Scientist: The target is a thioredoxin protein from Alphaproteobacteria: MLKKLDQIEEARKLGDPVALERELAANPDNHEARLKLAKILNVEGRRDEAAEHLLQIMRKDRAFDDDGARRQLLQFFEVWGFKDPATVAARRKLSAMLFS

The starting nanobody, numbered sequentially along its chain, is: EVQLVESGGGLVQPGRSLTLSCAASGFTFSGAKYGWYRQAPGKQRELVAAILDDMTKYADSVKGRFTISRDNAKNSIYLQMNSLRPEDTALYYCARIDYGPGNRKKYYWGQGTQVTVSS

Predicted structure:
């Protein structure tokens, strides 16, 4: 079974992205919902948006889910590849945040 | 309790190299941010290099000459210092940075190891 298809199936278990976006509009600090949304956006090919949501979790609460936002972002980079434009942009932002 | 122990400092001539080591213990080593800082007499402590996972950052004054690395199996962080200059003379500290709720930082420092670059 293709790795991409497995990711799509796992993302669908995370919920409805429209409902998650509405939840985040009501409570921007719902890190669990934001993490779920990032995973869904990734499988939809919306890589820059997915990365930005994880970066937002780290800006507010690095310790959330045992540093889970950082761990998830690094997993995205492994799949996207380190030359992908979304990876390059997000790594620059992550480096600036982590060393500030 | 986190403990950081630096070693490898000494007196060297300009242009030579040194490798500093920092042995970390007391907490999970991987996933934490580590750095090397230095403080010359009469100056403020400054960041030299930092590492988190495979990401690194360097002070402009050492880019291209110094390399930070880590070995998770040995719970150790290293600073390879090449092309040393008298301006690199300082007490070098290893640091670990943890993040608590609300991104409050907590620093853990070693005792430091002296590097002196002189003819």
């Amino acid at each position: 079974m293709l790795k991409k298809l497995d990711q799509i199936e796992e993302a669908r278990k995370l919920g409805d992205p429209v409902a998650l976006e509405r939840e985040l509009a009501a409570n921007p600090d719902n890190h669990e919902a934001r993490l779920k949304l990032a995973k869904i956006l990734n499988v939809e090919g919306r890589r820059d948006e997915a990365a930005e949501h994880l970066l937002q979790i780290m800006r507010k609460d690095r310790a959330f889910d045992d540093d889970g936002a950082r761990r998830q972002l690094l997993q995205f980079f492994e799949v996207w590849g380190f030359k992908d434009p979304a990876t390059v942009a997000a790594r620059r932002k992550l480096s600036a945040m982590l060393f500030s | 309790e986190v403990q950081l122990v630096e070693s490898g400092g000494g007196l060297v001539q300009p242009g030579r190299s040194l490798t500093l080591s920092c042995a970390a213990s007391g907490f999970t080593f991987s996933g934490a941010k580590y750095g090397w800082y230095r403080q010359a007499p009469g100056k403020q402590r400054e960041l030299v290099a930092a590492i988190l996972d495979d990401m690194t950052k360097y002070a402009d004054s050492v880019k291209g000459r110094f390399t930070i690395s880590r070995d998770n199996a040995k719970n150790s962080i290293y600073l390879q210092m090449n092309s040393l200059r008298p301006e690199d003379t300082a007490l070098y500290y290893c640091a670990r940075i943890d993040y608590g709720p609300g991104n409050r930082k907590k620093y853990y420092w070693g005792q430091g190891t002296q590097v002196t670059v002189s003819s």

Colleague: Every structure and every shift in binding here is a prediction, not a measurement.

Scientist: The first round is N103R, in the binder's CDR3. N103 hydrogen-bonds to the target's backbone at M58, R59 and R62, and rests against D61 and R62. Would the complex be more or less stable?

Colleague: Less stable, by the prediction. Arginine can't be placed with confidence, and is probably too long to reproduce asparagine's close backbone bonds.

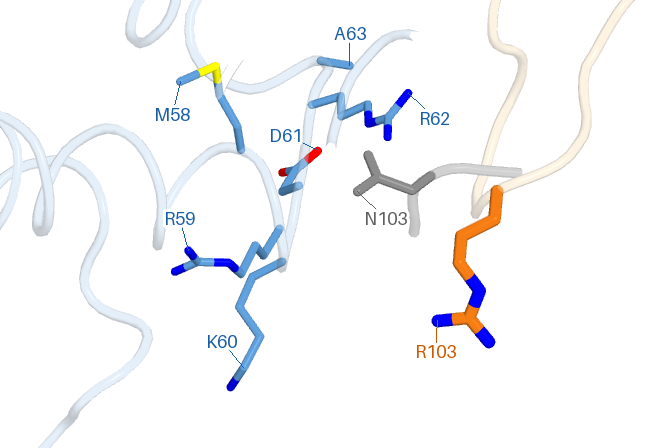
N103R near target M58, R59 and R62, with the old side chain gray, the new one orange and target residues blue. These views use one predicted model apiece and draw its polar contacts as dashes; the discussion ignores those that don't recur across predictions.

Scientist: In CDR2, M55 lies against the target's helical L94 and S95. Is the effect of M55F on affinity positive, negative, or null?

Colleague: Positive in the model, making this the best design so far. Phenylalanine keeps those contacts and adds target R91, L98 and F99. Its broad ring seems to cover more of this largely nonpolar surface.

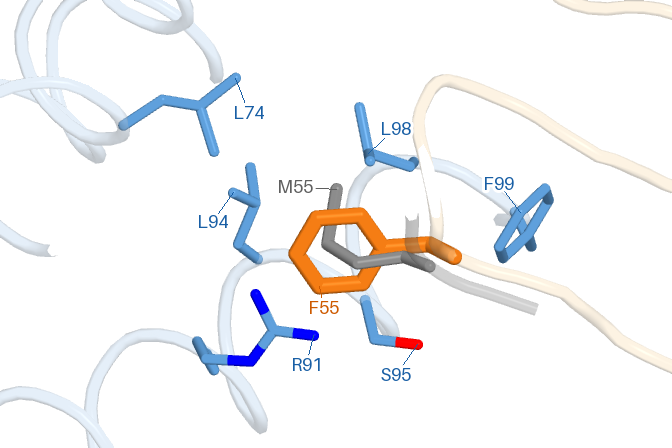
M55F with target R91, L94, S95, L98 and F99.

Scientist: Back to N103 and its bonds to the target backbone. What does N103S do to binding?

Colleague: Negative, as predicted against the best design so far. Serine bonds to the backbone of target M58 and R62 but misses R59, presumably for lack of reach.

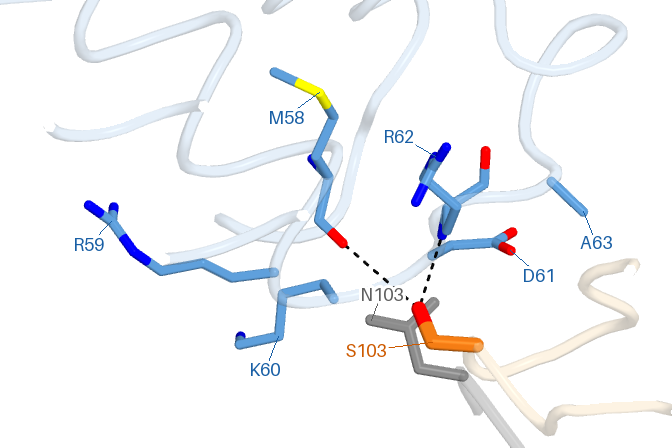
N103S with target M58, R59 and R62.

Scientist: D53 in CDR2 forms a salt bridge with target R70. Would D53Q disrupt binding?

Colleague: Yes, predicted binding weakens. Glutamine still hydrogen-bonds to R70 but is neutral, which suggests that the charge itself matters.

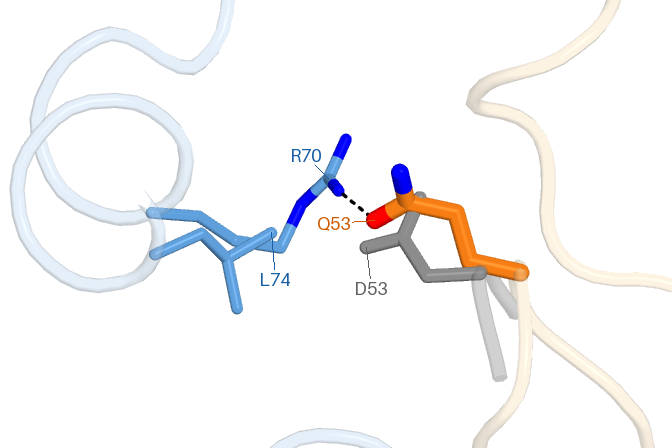
D53Q with target R70 and L74.

Scientist: Its neighbor L52 touches target R70 and L98. If L52A goes in, is the complex more or less stable?

Colleague: About equally stable in the model, so leucine stays. Alanine touches target L98 and F99. Target R70 loses a bond to the binder's G31 backbone but gains contact with binder D53, and these shifts may cancel.

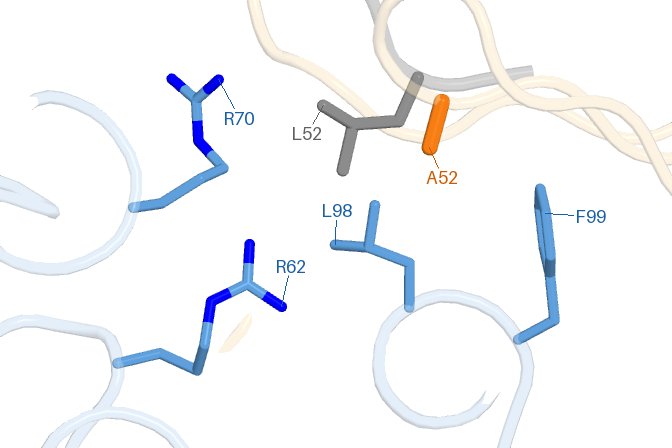
L52A with target R70, L98 and F99.

Scientist: N103G removes the side chain that bonds to target M58, R59 and R62. Is the effect positive, negative, or null?

Colleague: Strongly negative for predicted affinity, with no reliable placement for the glycine. Losing the amide probably costs those bonds, and glycine may also loosen the loop.

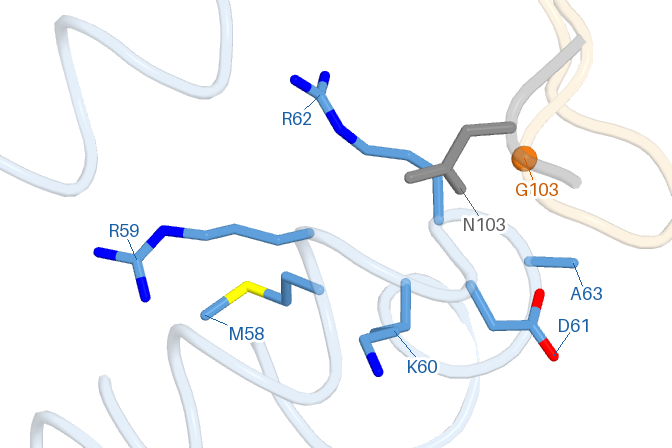
N103G with target residues M58 through A63.

Scientist: F29 in CDR1 has no consistent contact with the target. What's the effect of F29Y?

Colleague: Positive for computed binding, so it joins F55 in the best design so far. Tyrosine only grazes the target's loop residues A63, D66 and D67. A hydroxyl may suit that polar patch, though such light contacts don't fully explain the gain.

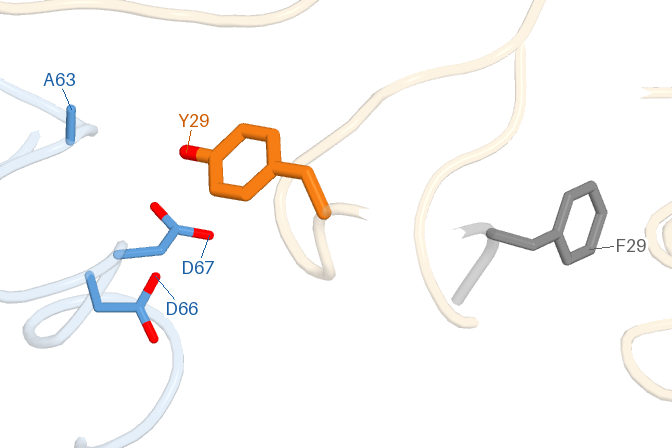
F29Y near target A63, D66 and D67, with the old binder laid onto the new pose.

Scientist: Y99 in CDR3 leans on target R62 and hydrogen-bonds to it. Would Y99M disrupt binding?

Colleague: No, modelled binding looks undisturbed, and tyrosine stays. Methionine still lies against R62, and the binder's G31 backbone picks up a bond to that arginine, perhaps compensating for the lost one.

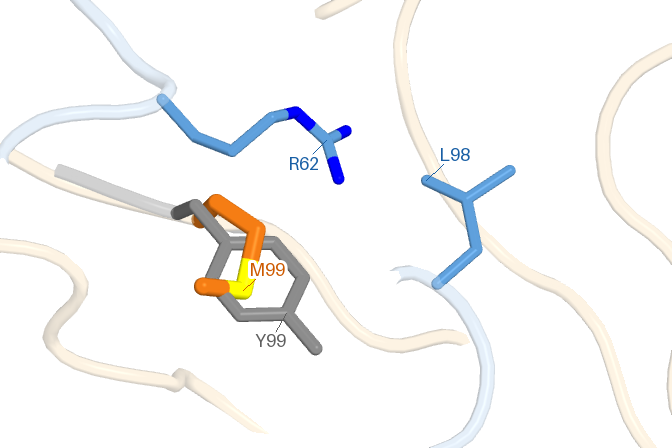
Y99M with target R62 and L98.

Scientist: The binder's F55 covers target R91, L94, S95, L98 and F99. Would F55A leave the complex more or less stable?

Colleague: Far less stable, the prediction says. Where alanine sits is uncertain, but a methyl group is unlikely to cover what the ring does.

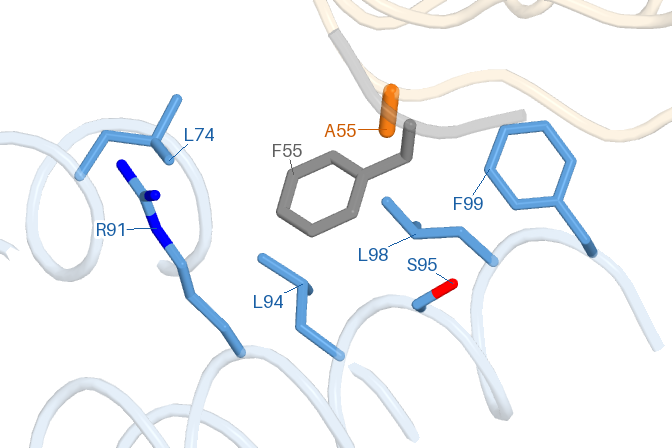
F55A with target R91, L94, S95, L98 and F99.

Scientist: G31 in CDR1 just brushes target D67 and R70. Is G31S positive, negative, or null for affinity?

Colleague: Negative in the model, although serine hydrogen-bonds to R70. The contacts don't explain it. Possibly the loop prefers a backbone shape that comes more easily to glycine.

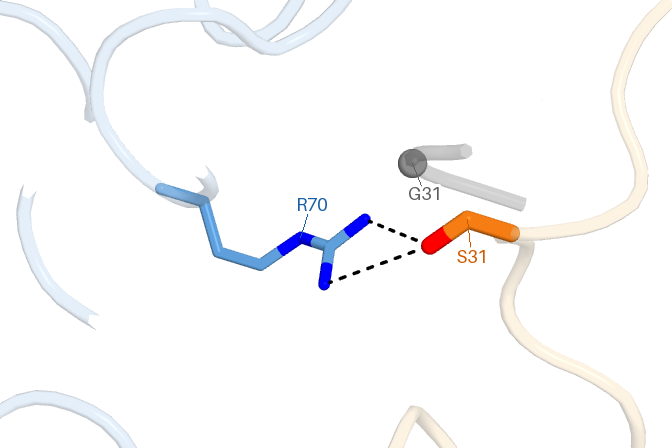
G31S near target R70, with the old binder laid onto the new pose.

Scientist: F55H puts a different ring where phenylalanine spans the target patch from R91 to F99. Its effect on binding?

Colleague: Negative, and the predicted loss is large. Histidine keeps target L94, S95, L98 and F99 but loses R91. Being smaller and more polar, it probably makes a poor cover for this surface.

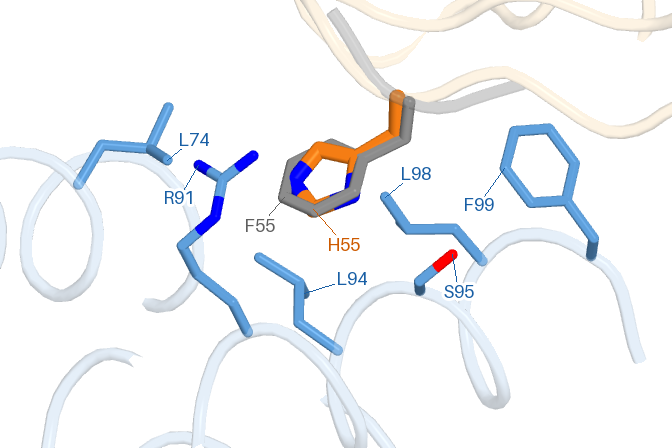
F55H with target R91, L94, S95, L98 and F99.

Scientist: Would L52Y disrupt binding, given that the leucine sits against target R70 and L98?

Colleague: Yes, binding is expected to suffer. Tyrosine keeps both, reaches target F99 and hydrogen-bonds to target D67, so the contacts alone don't account for it. The ring may crowd a spot where leucine and alanine both fit.

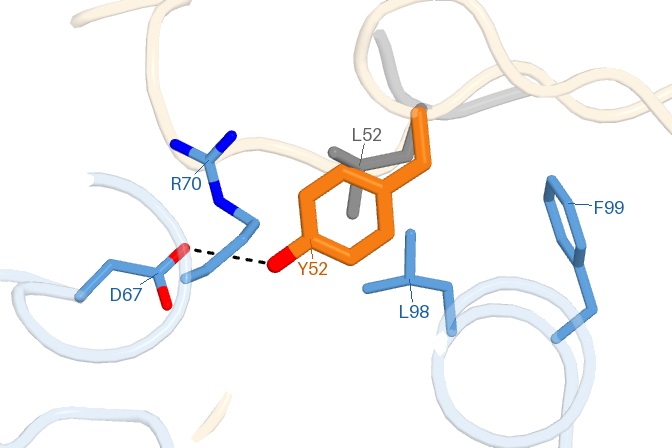
L52Y with target D67, R70, L98 and F99.

Scientist: K57 in CDR2 rests on target F99 and bonds to its backbone. With K57Y, would the complex be more or less stable?

Colleague: More stable as computed, and the change is carried forward. Tyrosine gives up the hydrogen bond but stays against F99. An aromatic ring is plausibly a better neighbor for it than a flexible, charged lysine.

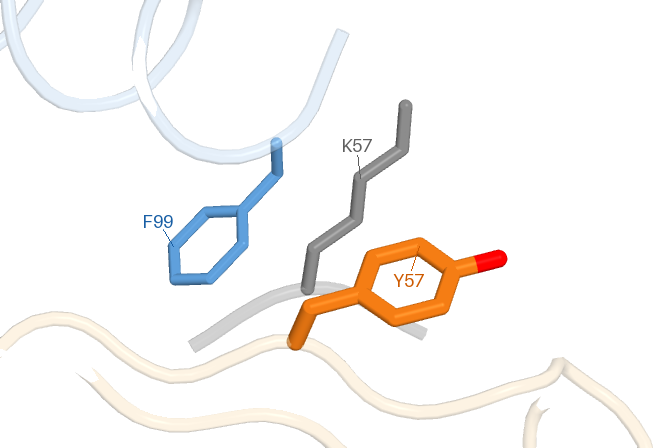
K57Y with target F99.

Scientist: D53W replaces the aspartate that pairs with target R70. Is the effect on affinity positive, negative, or null?

Colleague: Negative, according to the prediction. Tryptophan touches target M58, R70 and L98, but R70 loses the salt bridge, its bond to the binder's S30 backbone and its contact with binder L52. As with glutamine, a neutral side chain seems no substitute for the charge.

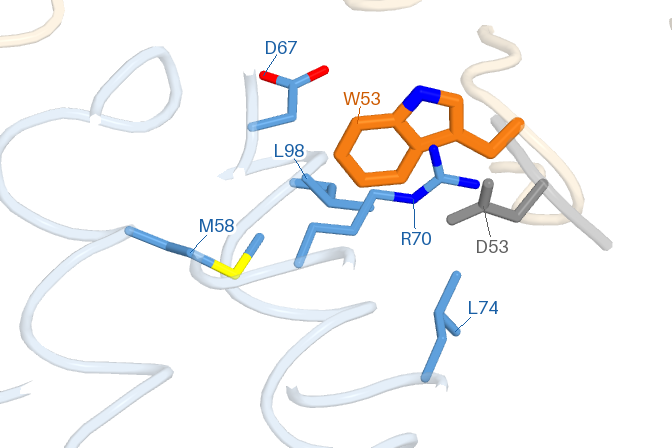
D53W with target M58, R70 and L98.

Scientist: The binder's Y29 now bonds to the backbone of target R62 and lies against target D66 and D67. What does Y29H do?

Colleague: Negative, with a steep fall in predicted binding. Histidine makes no lasting contact, and the binder's S30 backbone loses its bond to target R70. The shorter side chain probably can't span the gap that tyrosine does.

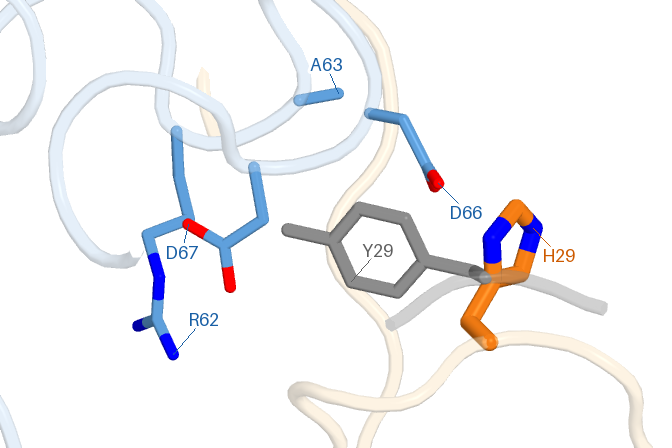
Y29H with target R62, D66 and D67.

Scientist: K33 in CDR1 bonds to the backbone of target L98 and lies along target F99. Would K33S disrupt binding?

Colleague: Yes, severely in the model. Serine hardly reaches F99. Binder L52 gains contact with F99 and binder K105 bonds to the backbone of target S100, but that apparently can't replace the lost bulk.

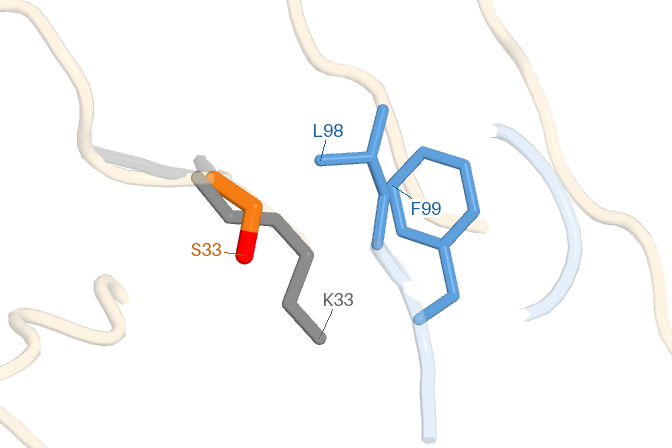
K33S with target L98 and F99.

Scientist: And if K33I replaces that same lysine beside target L98 and F99, is the complex more or less stable?

Colleague: It is predicted to be more stable, and becomes the best design so far. Isoleucine sits against F99 without the bond to L98. Taken with serine, this suggests that nonpolar bulk matters more here than the hydrogen bond.

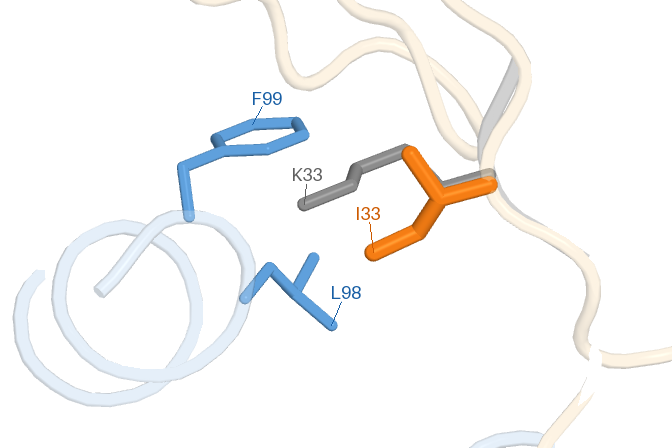
K33I with target L98 and F99.

Scientist: S30 in CDR1 bonds to target D66 and R70 through its backbone, and to D66 through its hydroxyl. Is S30H positive, negative, or null?

Colleague: Sharply negative for computed affinity. Histidine only skims R70, and those bonds are gone. The ring is probably too large to let the loop sit close.

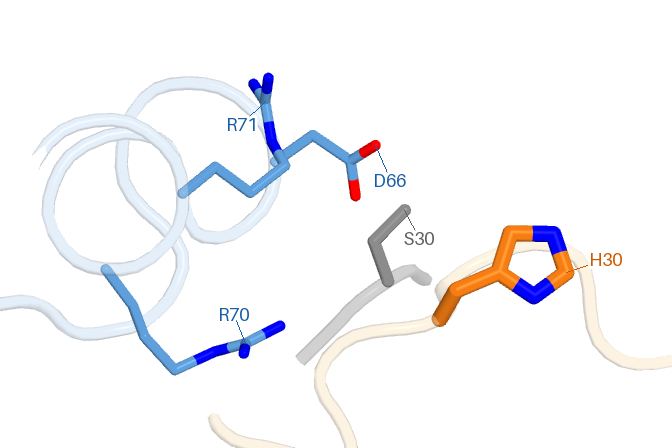
S30H with target D66, R70 and R71.

Scientist: The binder's Y99 rests against target R62. What's the effect of Y99W on binding?

Colleague: Negative, by a wide margin in the prediction. Tryptophan still rests on R62, so the contacts offer no explanation. Since methionine is tolerated, the wider, rigid ring may be hard to accommodate.

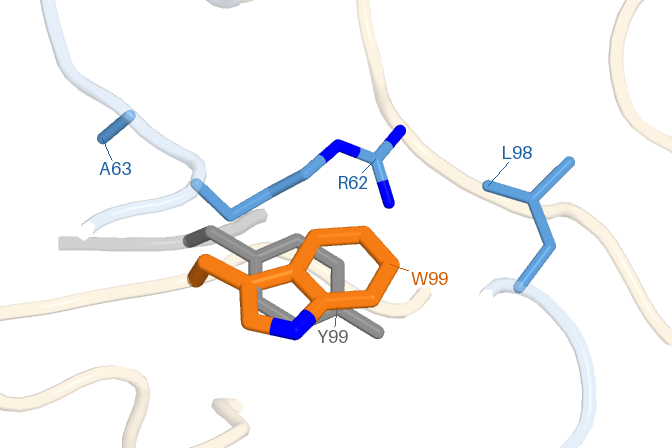
Y99W with target R62, A63 and L98.

Scientist: Which design comes out best overall?

Colleague: The one carrying F29Y, K33I, M55F and K57Y. It is predicted to bind far better than the start, with a confidently modelled interface: EVQLVESGGGLVQPGRSLTLSCAASGFTYSGAIYGWYRQAPGKQRELVAAILDDFTYYADSVKGRFTISRDNAKNSIYLQMNSLRPEDTALYYCARIDYGPGNRKKYYWGQGTQVTVSS

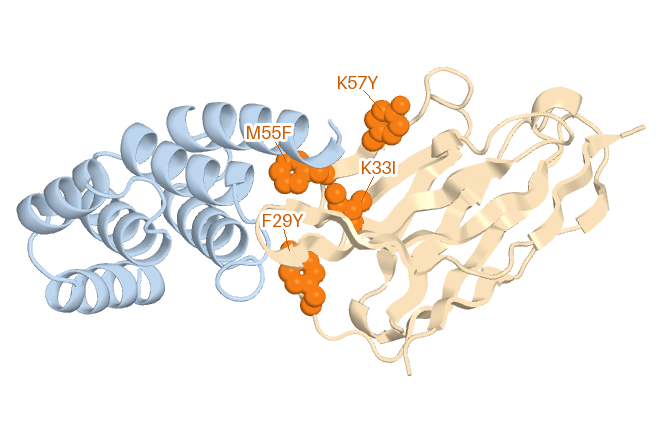
The whole final complex, with the target pale blue, the binder pale orange and the side chains that differ from the start as orange spheres.

Scientist: So what does this target want from a binder?

Colleague: The predictions favor hydrophobic cover for the target helix bearing L94, L98 and F99. The binder supplies phenylalanine at 55 across that face, with isoleucine at 33, tyrosine at 57 and the unvaried A50 against F99. Leucine or alanine serves at 52. Alongside, they favor a negative charge at binder position 53 for target R70. Binder D54 pairs similarly with target R91, though no round tests it.

Around the target's R62 and D66, they favor polar groups of the right length: binder N103 and Y29 reaching the target backbone, and small S30 and G31 bonding through their own backbones. Tyrosine or methionine suits binder position 99.

They disfavor small or polar replacements for the binder's F55, serine at 31 or 33, histidine at 29 or 30, neutral residues at 53, every replacement tried for N103, and more bulk at 52 or 99. Extra contacts alone don't ensure better predicted binding, and a hydrogen bond can be worth trading for a nonpolar fit against target F99.